A nanobody against an HNH endonuclease

The surface this nanobody covers is a helical face of an HNH endonuclease from Hyphomicrobiales, together with a neighbouring patch near the target's N-terminus. All structures here are models, and every verdict on binding is a prediction drawn from the modelled interface, not a measurement.

Target sequence: MPKLRRLRDDAYNRQDGHCWYCGRLMSPADGIDSSRCTAEHLLPQCEGGKDKRDNVVAACWLCNSRRHRRKVPLSPEAYYIHVRALIAEGRWHVRCWMPDRILS

Starting nanobody: QVQLQESGGGLVQAGGSLRLSCAASGTISSLYYVGWYRQAPGKERELVAGILRSGSTAYADSVKSRFTISRDNAKNTVYLQMNSLKPEDTAVYYCAALYTYIDTDHYWGQGTQVTVSS

Backbone model:
Amino acid sequence: MPKLRRLRDDAYNRQDGHCWYCGRLMSPADGIDSSRCTAEHLLPQCEGGKDKRDNVVAACWLCNSRRHRRKVPLSPEAYYIHVRALIAEGRWHVRCWMPDRILS
Amino acid sequence: QVQLQESGGGLVQAGGSLRLSCAASGTISSLYYVGWYRQAPGKERELVAGILRSGSTAYADSVKSRFTISRDNAKNTVYLQMNSLKPEDTAVYYCAALYTYIDTDHYWGQGTQVTVSS
């Protein structure tokens, strides 16, 4: 959607290209890697979140995907703390071919 | 660069309480995130509690309702109040901080030992 792409790109620029959650530098949105930029709804659309500047940030595909696949939903701030905890433990940026004990 | 110093650790009986302090070399209110982590011998470091500049907090499930993280800007300190302590809470406790939400690396303190005897 053109509006959502503009909101994403605006957020990317405000964030100096860094992911809202993990802080890593993101690759272009049209790429295929886990670091690619995505539009992140702080309040998800299914919970009434709108396509607005105050609700759309830029997050890497990994952080966005993992947040919205969680069985127990987390608020954006609780999710941020969760991501940073796993980064500090060395367990967040796990490659697909890692041993099967490492999925988060 | 911020430097963090933990204090308040020690030996305590199970069921007791301790309050840990994390003092920053700069203004603590300028940090986006401060978290308490712990590491027991032979185990991985784990999150205990975190606090954002907004005041929002999160806790590990193992410490919910027993531990409280707070920030006191007048004293330039983040606290971890630990109540109803159990032997499994025995660990070195570290505070860690980020200046901004986009920082890639945490700034870590030196750690303070907490030992809970049964």

Residues are numbered sequentially along each chain, not by an antibody scheme. The target's helix presents Glu77, Tyr80, Ile81, Arg84, Ala85 and Ala88, and the adjoining patch offers Gln15, His18 and Trp20. The binder's CDR1 and CDR2 loops meet the start of this helical stretch, its framework covers the far end, and CDR3 spans helix and patch. Each trial mutates the incumbent, the best design so far, and is compared with it.

Trial 1. With I102W in CDR3, the complex is predicted to hold about as well as before. The binder's Ile102 rests against the target's His18, and tryptophan does the same. The position evidently has room for a large ring, but the extra surface finds no new partner. The starting design remains the incumbent.

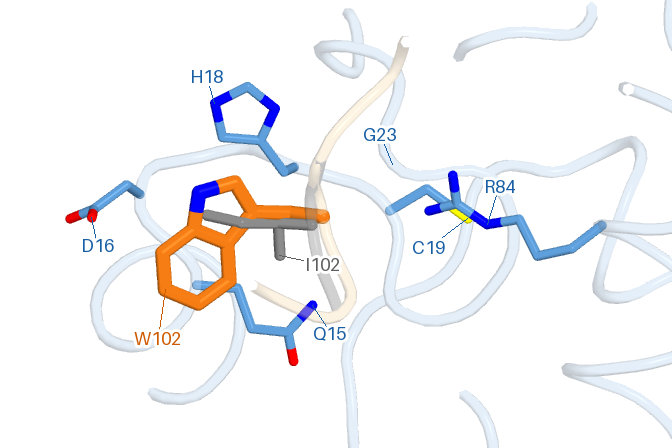
I102W near target Gln15, His18 and Arg84, with the old side chain in gray, the new one in orange and target residues in blue. These views use one predicted model apiece and draw its polar contacts as dashes; the discussion ignores those that don't recur across predictions.

Trial 2. Swap in G50Q and L52Y, both in CDR2, and the nanobody ends up a weaker predicted binder. In the incumbent, Gly50 only grazes the target's Ile81, while Leu52 nestles against Glu77, Tyr80 and Ile81. The variant has no reliable placement on the target, so its contacts cannot be read. Both mutations add bulk close to the helix, which suggests crowding, though either could be responsible. Neither is kept.

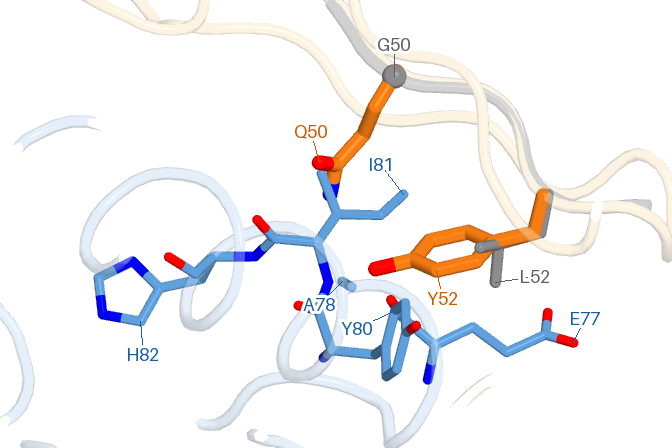
G50Q and L52Y, overlaid on the earlier design's pose, beside target Glu77, Tyr80 and Ile81.

Trial 3. The binder bearing D105E and H106F in CDR3 is expected to engage the target less tightly than the incumbent does. Asp105 has no lasting contact with the target, whereas His106 lies against the target's Arg84. One mutation lengthens an acidic side chain, and the other replaces a polar ring with a larger, nonpolar one. The modelled pose becomes uncertain, the two effects cannot be separated, and both mutations are dropped.

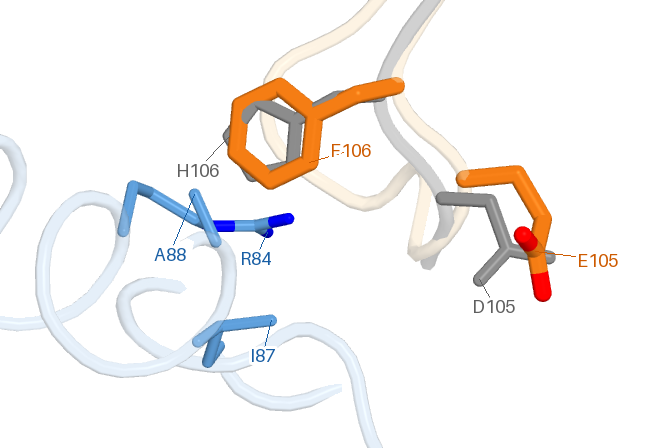
D105E and H106F with target Arg84, Ile87 and Ala88.

Trial 4. After T100F in CDR3, predicted binding stays roughly where it was. The binder's Thr100 merely brushes the target's Tyr80, and phenylalanine does no more. Elsewhere, His106 loses touch with the target's Arg84 at no evident cost. A hydrophobic ring helps mainly when it can be buried, and this one seems to find little to cover. The incumbent stands.

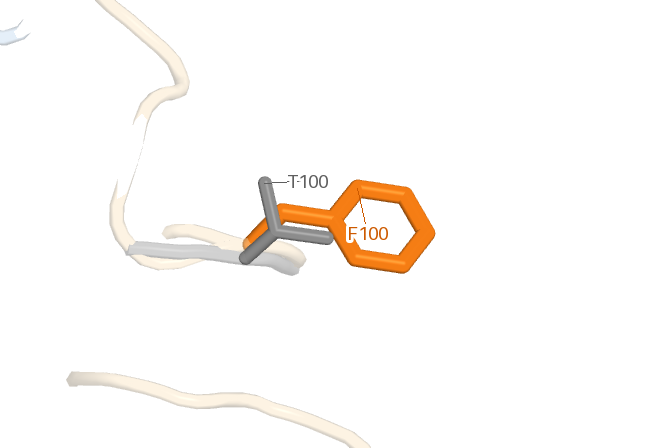
T100F, with no target residue near enough to be drawn.

Trial 5. Put Y101V into CDR3 and the result is a stronger predicted binder. Tyr101 contacts the target's Gln15, Trp20 and Tyr80, and its backbone hydrogen-bonds to Tyr80 and Arg84. Valine keeps those bonds and still meets both aromatic residues. It gives up Gln15, which the binder's Ile102 now reaches, and the His106 contact with Arg84 lapses. A compact hydrophobic side chain may let the loop settle more comfortably, since the backbone bonds do not need the tyrosine ring. This variant becomes the incumbent.

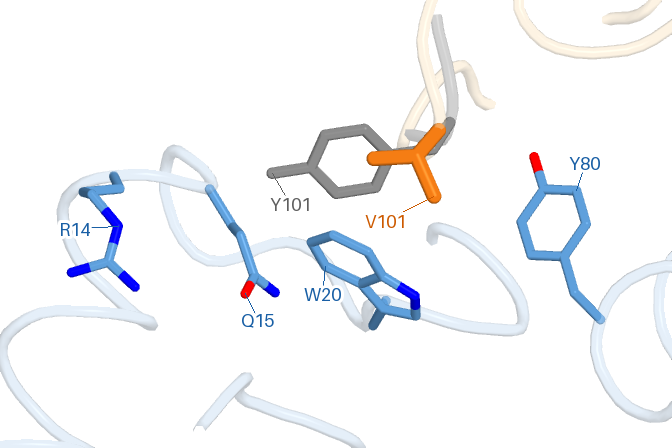
Y101V among target Arg14, Gln15, Trp20 and Tyr80.

Trial 6. The binder carrying Y33K in CDR1 is predicted to grip the target far less tightly than the incumbent. Tyr33 lies across the target's Tyr80 and Ile81, and with lysine in its place the model finds no dependable binding arrangement. The likely cost is twofold: a broad ring leaves a hydrophobic patch, and a positive charge arrives near the target's Arg84. Tyr33 stays.

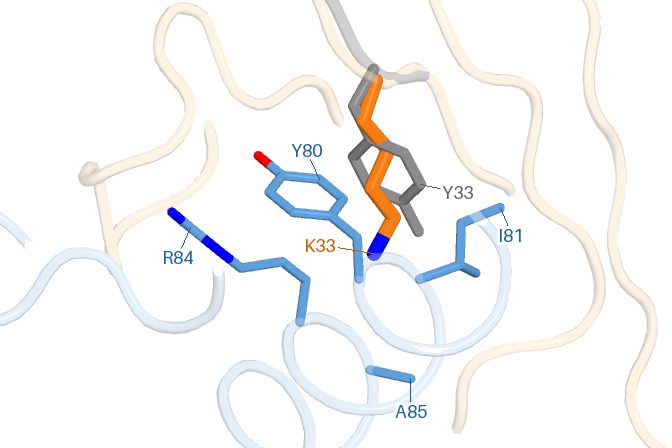
Y33K, superimposed on the earlier design's pose, with target Tyr80, Ile81, Arg84 and Ala85.

Trial 7. Owing to Y32V, also in CDR1, the modelled complex weakens sharply. The binder's Tyr32 leans on the target's Tyr80, and the valine variant cannot be positioned with confidence. Valine is probably too short to replace that contact between aromatic residues. The same substitution helps at position 101, so its value depends on the surroundings. The mutation is discarded.

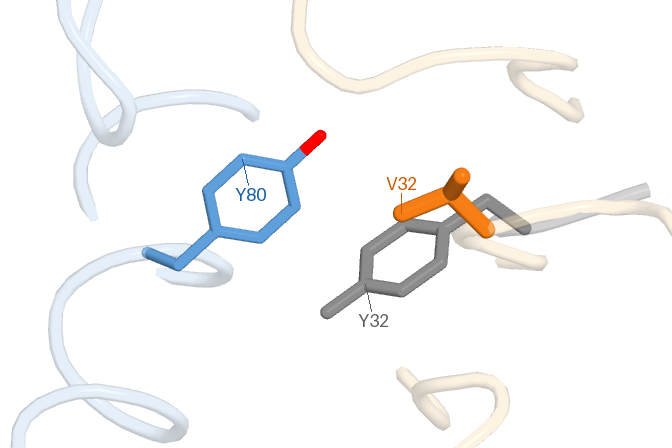
Y32V next to target Tyr80.

Trial 8. Introduce G50P in CDR2 and predicted binding becomes much weaker. Gly50 makes only glancing contact with the target's Ile81, so lost contact hardly explains why the pose turns uncertain. Proline adds bulk, restricts the backbone and removes an amide hydrogen, any of which could disturb the strand leading into the loop. A need for very little bulk here would also fit trial 2. Gly50 is retained.

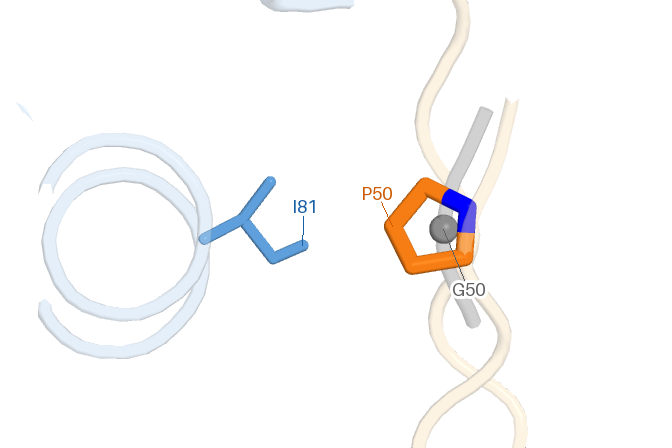
G50P next to target Ile81.

Trial 9. The binder with L52P in CDR2 is expected to hold the target far more loosely than the incumbent does. Leu52 fits against the target's Glu77, Tyr80 and Ile81, while the proline variant yields no trustworthy complex. Proline lacks leucine's reach and may also bend the loop away from the shape this site requires. The incumbent is unchanged.

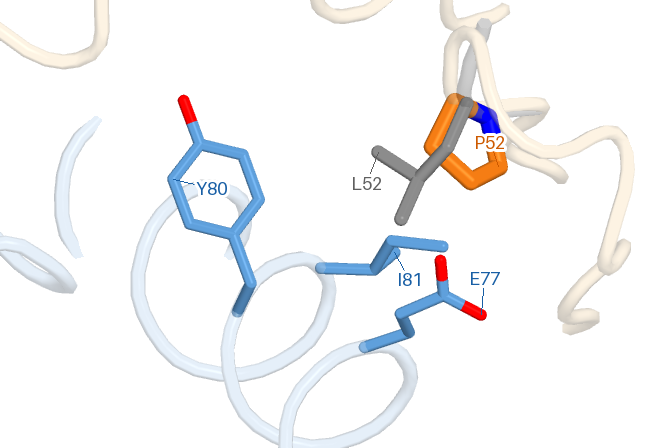
L52P, set onto the earlier design's pose, with target Glu77, Tyr80 and Ile81.

Trial 10. Owing to L98V in CDR3, the complex is predicted to strengthen. In the incumbent, Leu98 sits against the target's Arg84, and valine preserves that contact. The visible change is nearby, where the binder's His106 regains Arg84 and also reaches Ile87. Shortening the side chain may let this end of the loop draw closer to the helix. L98V joins Y101V in the new incumbent.

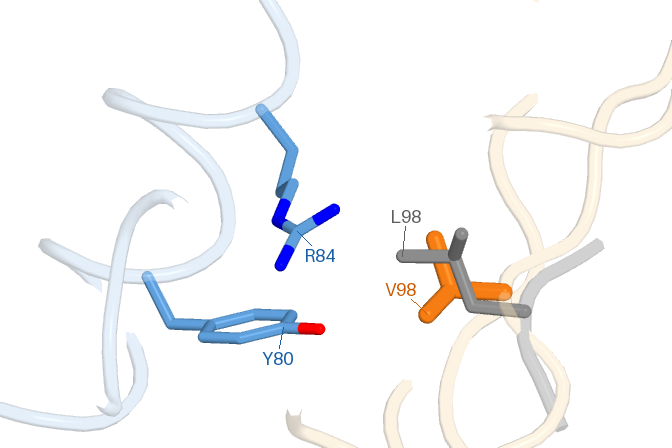
L98V beside target Tyr80 and Arg84.

Trial 11. Swap in I102S and H106Y, both in CDR3, and the design ends up with lower predicted affinity. Ile102 touches the target's Gln15 and His18, but the smaller serine reaches only His18. His106 touches Arg84 and Ile87, but tyrosine keeps only Arg84. Each position loses a partner, so this trial alone cannot assign the blame. Neither mutation goes forward.

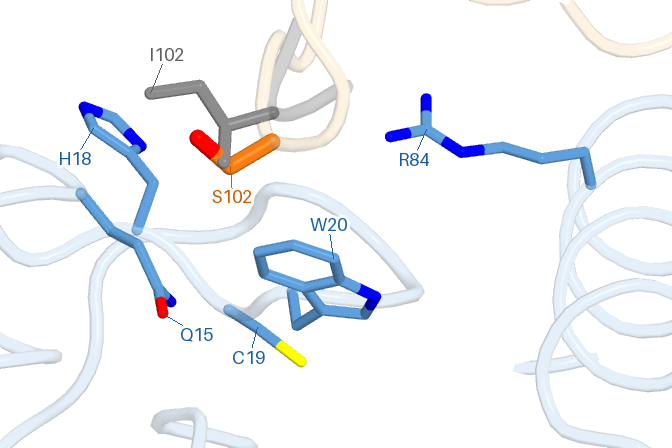
I102S near target Gln15, His18 and Trp20.

Trial 12. The binder bearing T104I and H106F in CDR3 is predicted to engage the target less tightly than the incumbent. Thr104 rests on the target's Gly23, whereas isoleucine only skims Gly23 and Arg84. At position 106, phenylalanine keeps Arg84 but trades Ile87 for Ala88. Both mutations replace a polar side chain with a hydrophobic one, apparently without a better fit, and their separate effects are unknown. Both are set aside.

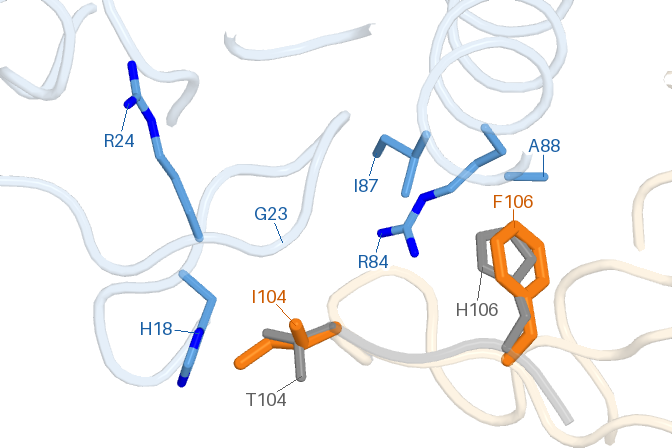
T104I and H106F with target His18, Gly23, Arg84, Ile87 and Ala88.

Trial 13. With H106Y alone, the modelled complex weakens. As in trial 11, tyrosine stays against the target's Arg84 and loses the contact histidine makes with Ile87. This mutation is therefore unfavourable by itself, and the earlier result need not be due to I102S. Every variant so far with a larger ring at 106 has fared worse, suggesting that histidine's size or polarity suits this spot. His106 remains.

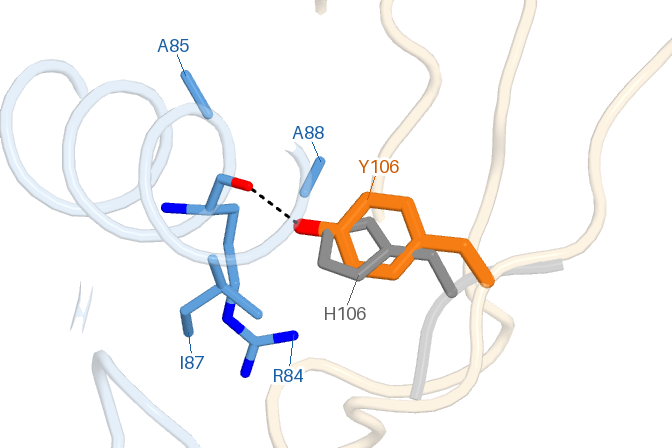
H106Y beside target Arg84, Ile87 and Ala88.

Trial 14. Combine S56H in CDR2 with I102Y in CDR3 and the nanobody becomes a stronger predicted binder. Histidine still touches the target's Glu77 but lacks the hydrogen bond Ser56 makes to it. The binder's Ser54 also loses its bond to Glu77, and His106 slips off Ile87. Meanwhile, Tyr102 keeps isoleucine's contacts with the target's Gln15 and His18 and adds a hydrogen bond to the backbone of Arg14. That bond, which tryptophan does not form in trial 1, is a plausible source of the gain, but neither mutation is tested alone. Both enter the incumbent.

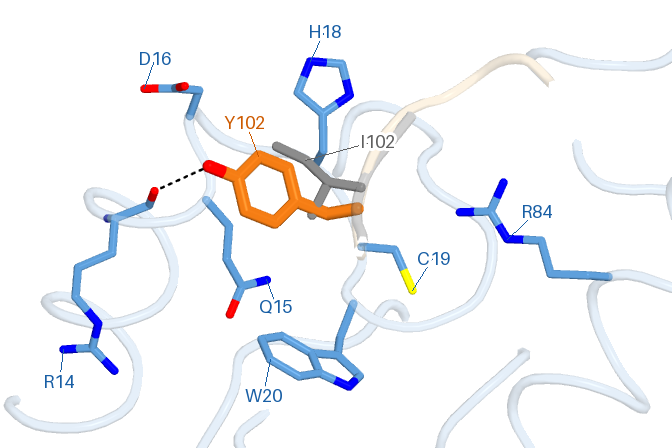
I102Y among target Arg14, Gln15, His18 and Trp20.

Trial 15. The binder carrying L52F in CDR2 is expected to engage the target far less tightly than the incumbent does. Leucine's contacts with the target's Glu77, Tyr80 and Ile81 give way to an unresolved pose. Phenylalanine is also hydrophobic, so shape is the more likely problem. Together with the tyrosine and proline variants, this suggests a snug site that suits a flexible, branched side chain. Leu52 is kept.

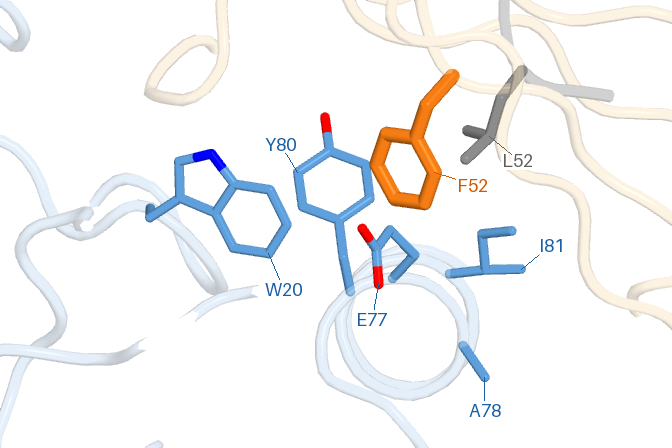
L52F, overlaid on the earlier design's pose, with target Trp20, Glu77, Tyr80 and Ile81.

Trial 16. After T104S in CDR3, the complex is predicted to be about as stable as before. In the incumbent, Thr104 now hydrogen-bonds to the target's His18 and to the backbone of Gly23. Serine stays against Gly23 but shows neither bond. The contacts do not explain the even result, though it suggests these bonds contribute little overall. The incumbent keeps Thr104.

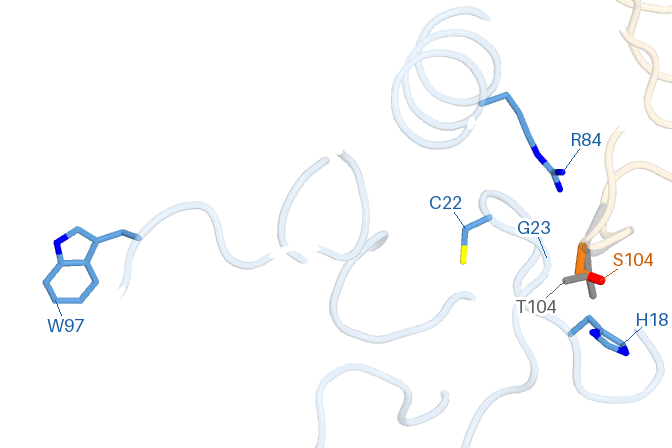
T104S near target His18, Cys22 and Gly23.

The best design overall is the one from trial 14, carrying S56H, L98V, Y101V and I102Y. It is predicted to bind far better than the starting nanobody, and its interface is modelled with confidence.

Final nanobody: QVQLQESGGGLVQAGGSLRLSCAASGTISSLYYVGWYRQAPGKERELVAGILRSGHTAYADSVKSRFTISRDNAKNTVYLQMNSLKPEDTAVYYCAAVYTVYDTDHYWGQGTQVTVSS

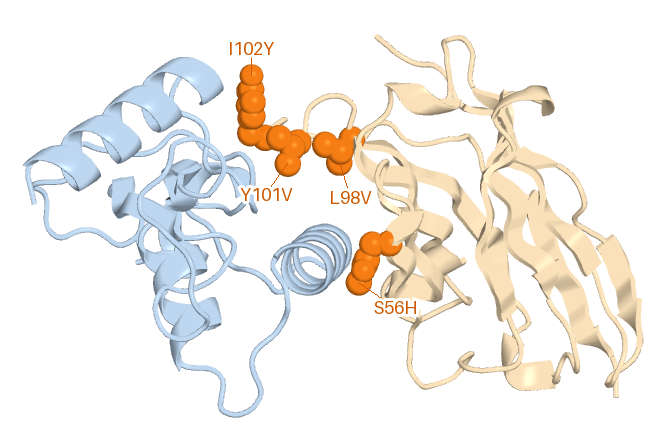
The whole final complex, with the target in pale blue, the binder in pale orange and the side chains that differ from the start as orange spheres.

The predictions favour a binder that covers the target's Tyr80 and Ile81 closely, using tyrosines at binder positions 32 and 33, leucine at 52 and glycine at 50. Every trial that alters this group lowers predicted binding, usually by a lot. The framework completes the cover of the helix, with Leu47 on the target's Ala85, Tyr37 and Trp108 on Ala88, and Arg45 bonded to the Ala88 backbone, although these positions are untested.

In CDR3, the models prefer compact valines at 98, against the target's Arg84, and at 101, against Trp20 and Tyr80, with the loop's backbone bonds to Tyr80 and Arg84 preserved. Position 102 accepts a large ring, and tyrosine there, reaching the target's Arg14 backbone, is favoured jointly with histidine at 56 beside Glu77. Histidine is the preferred residue at 106, threonine or serine serves at 104, and extra bulk at 100 brings no predicted gain. The changes the predictions argue against are proline at 50 or 52, aromatic rings at 52, a small side chain at 32, lysine at 33 and larger rings at 106.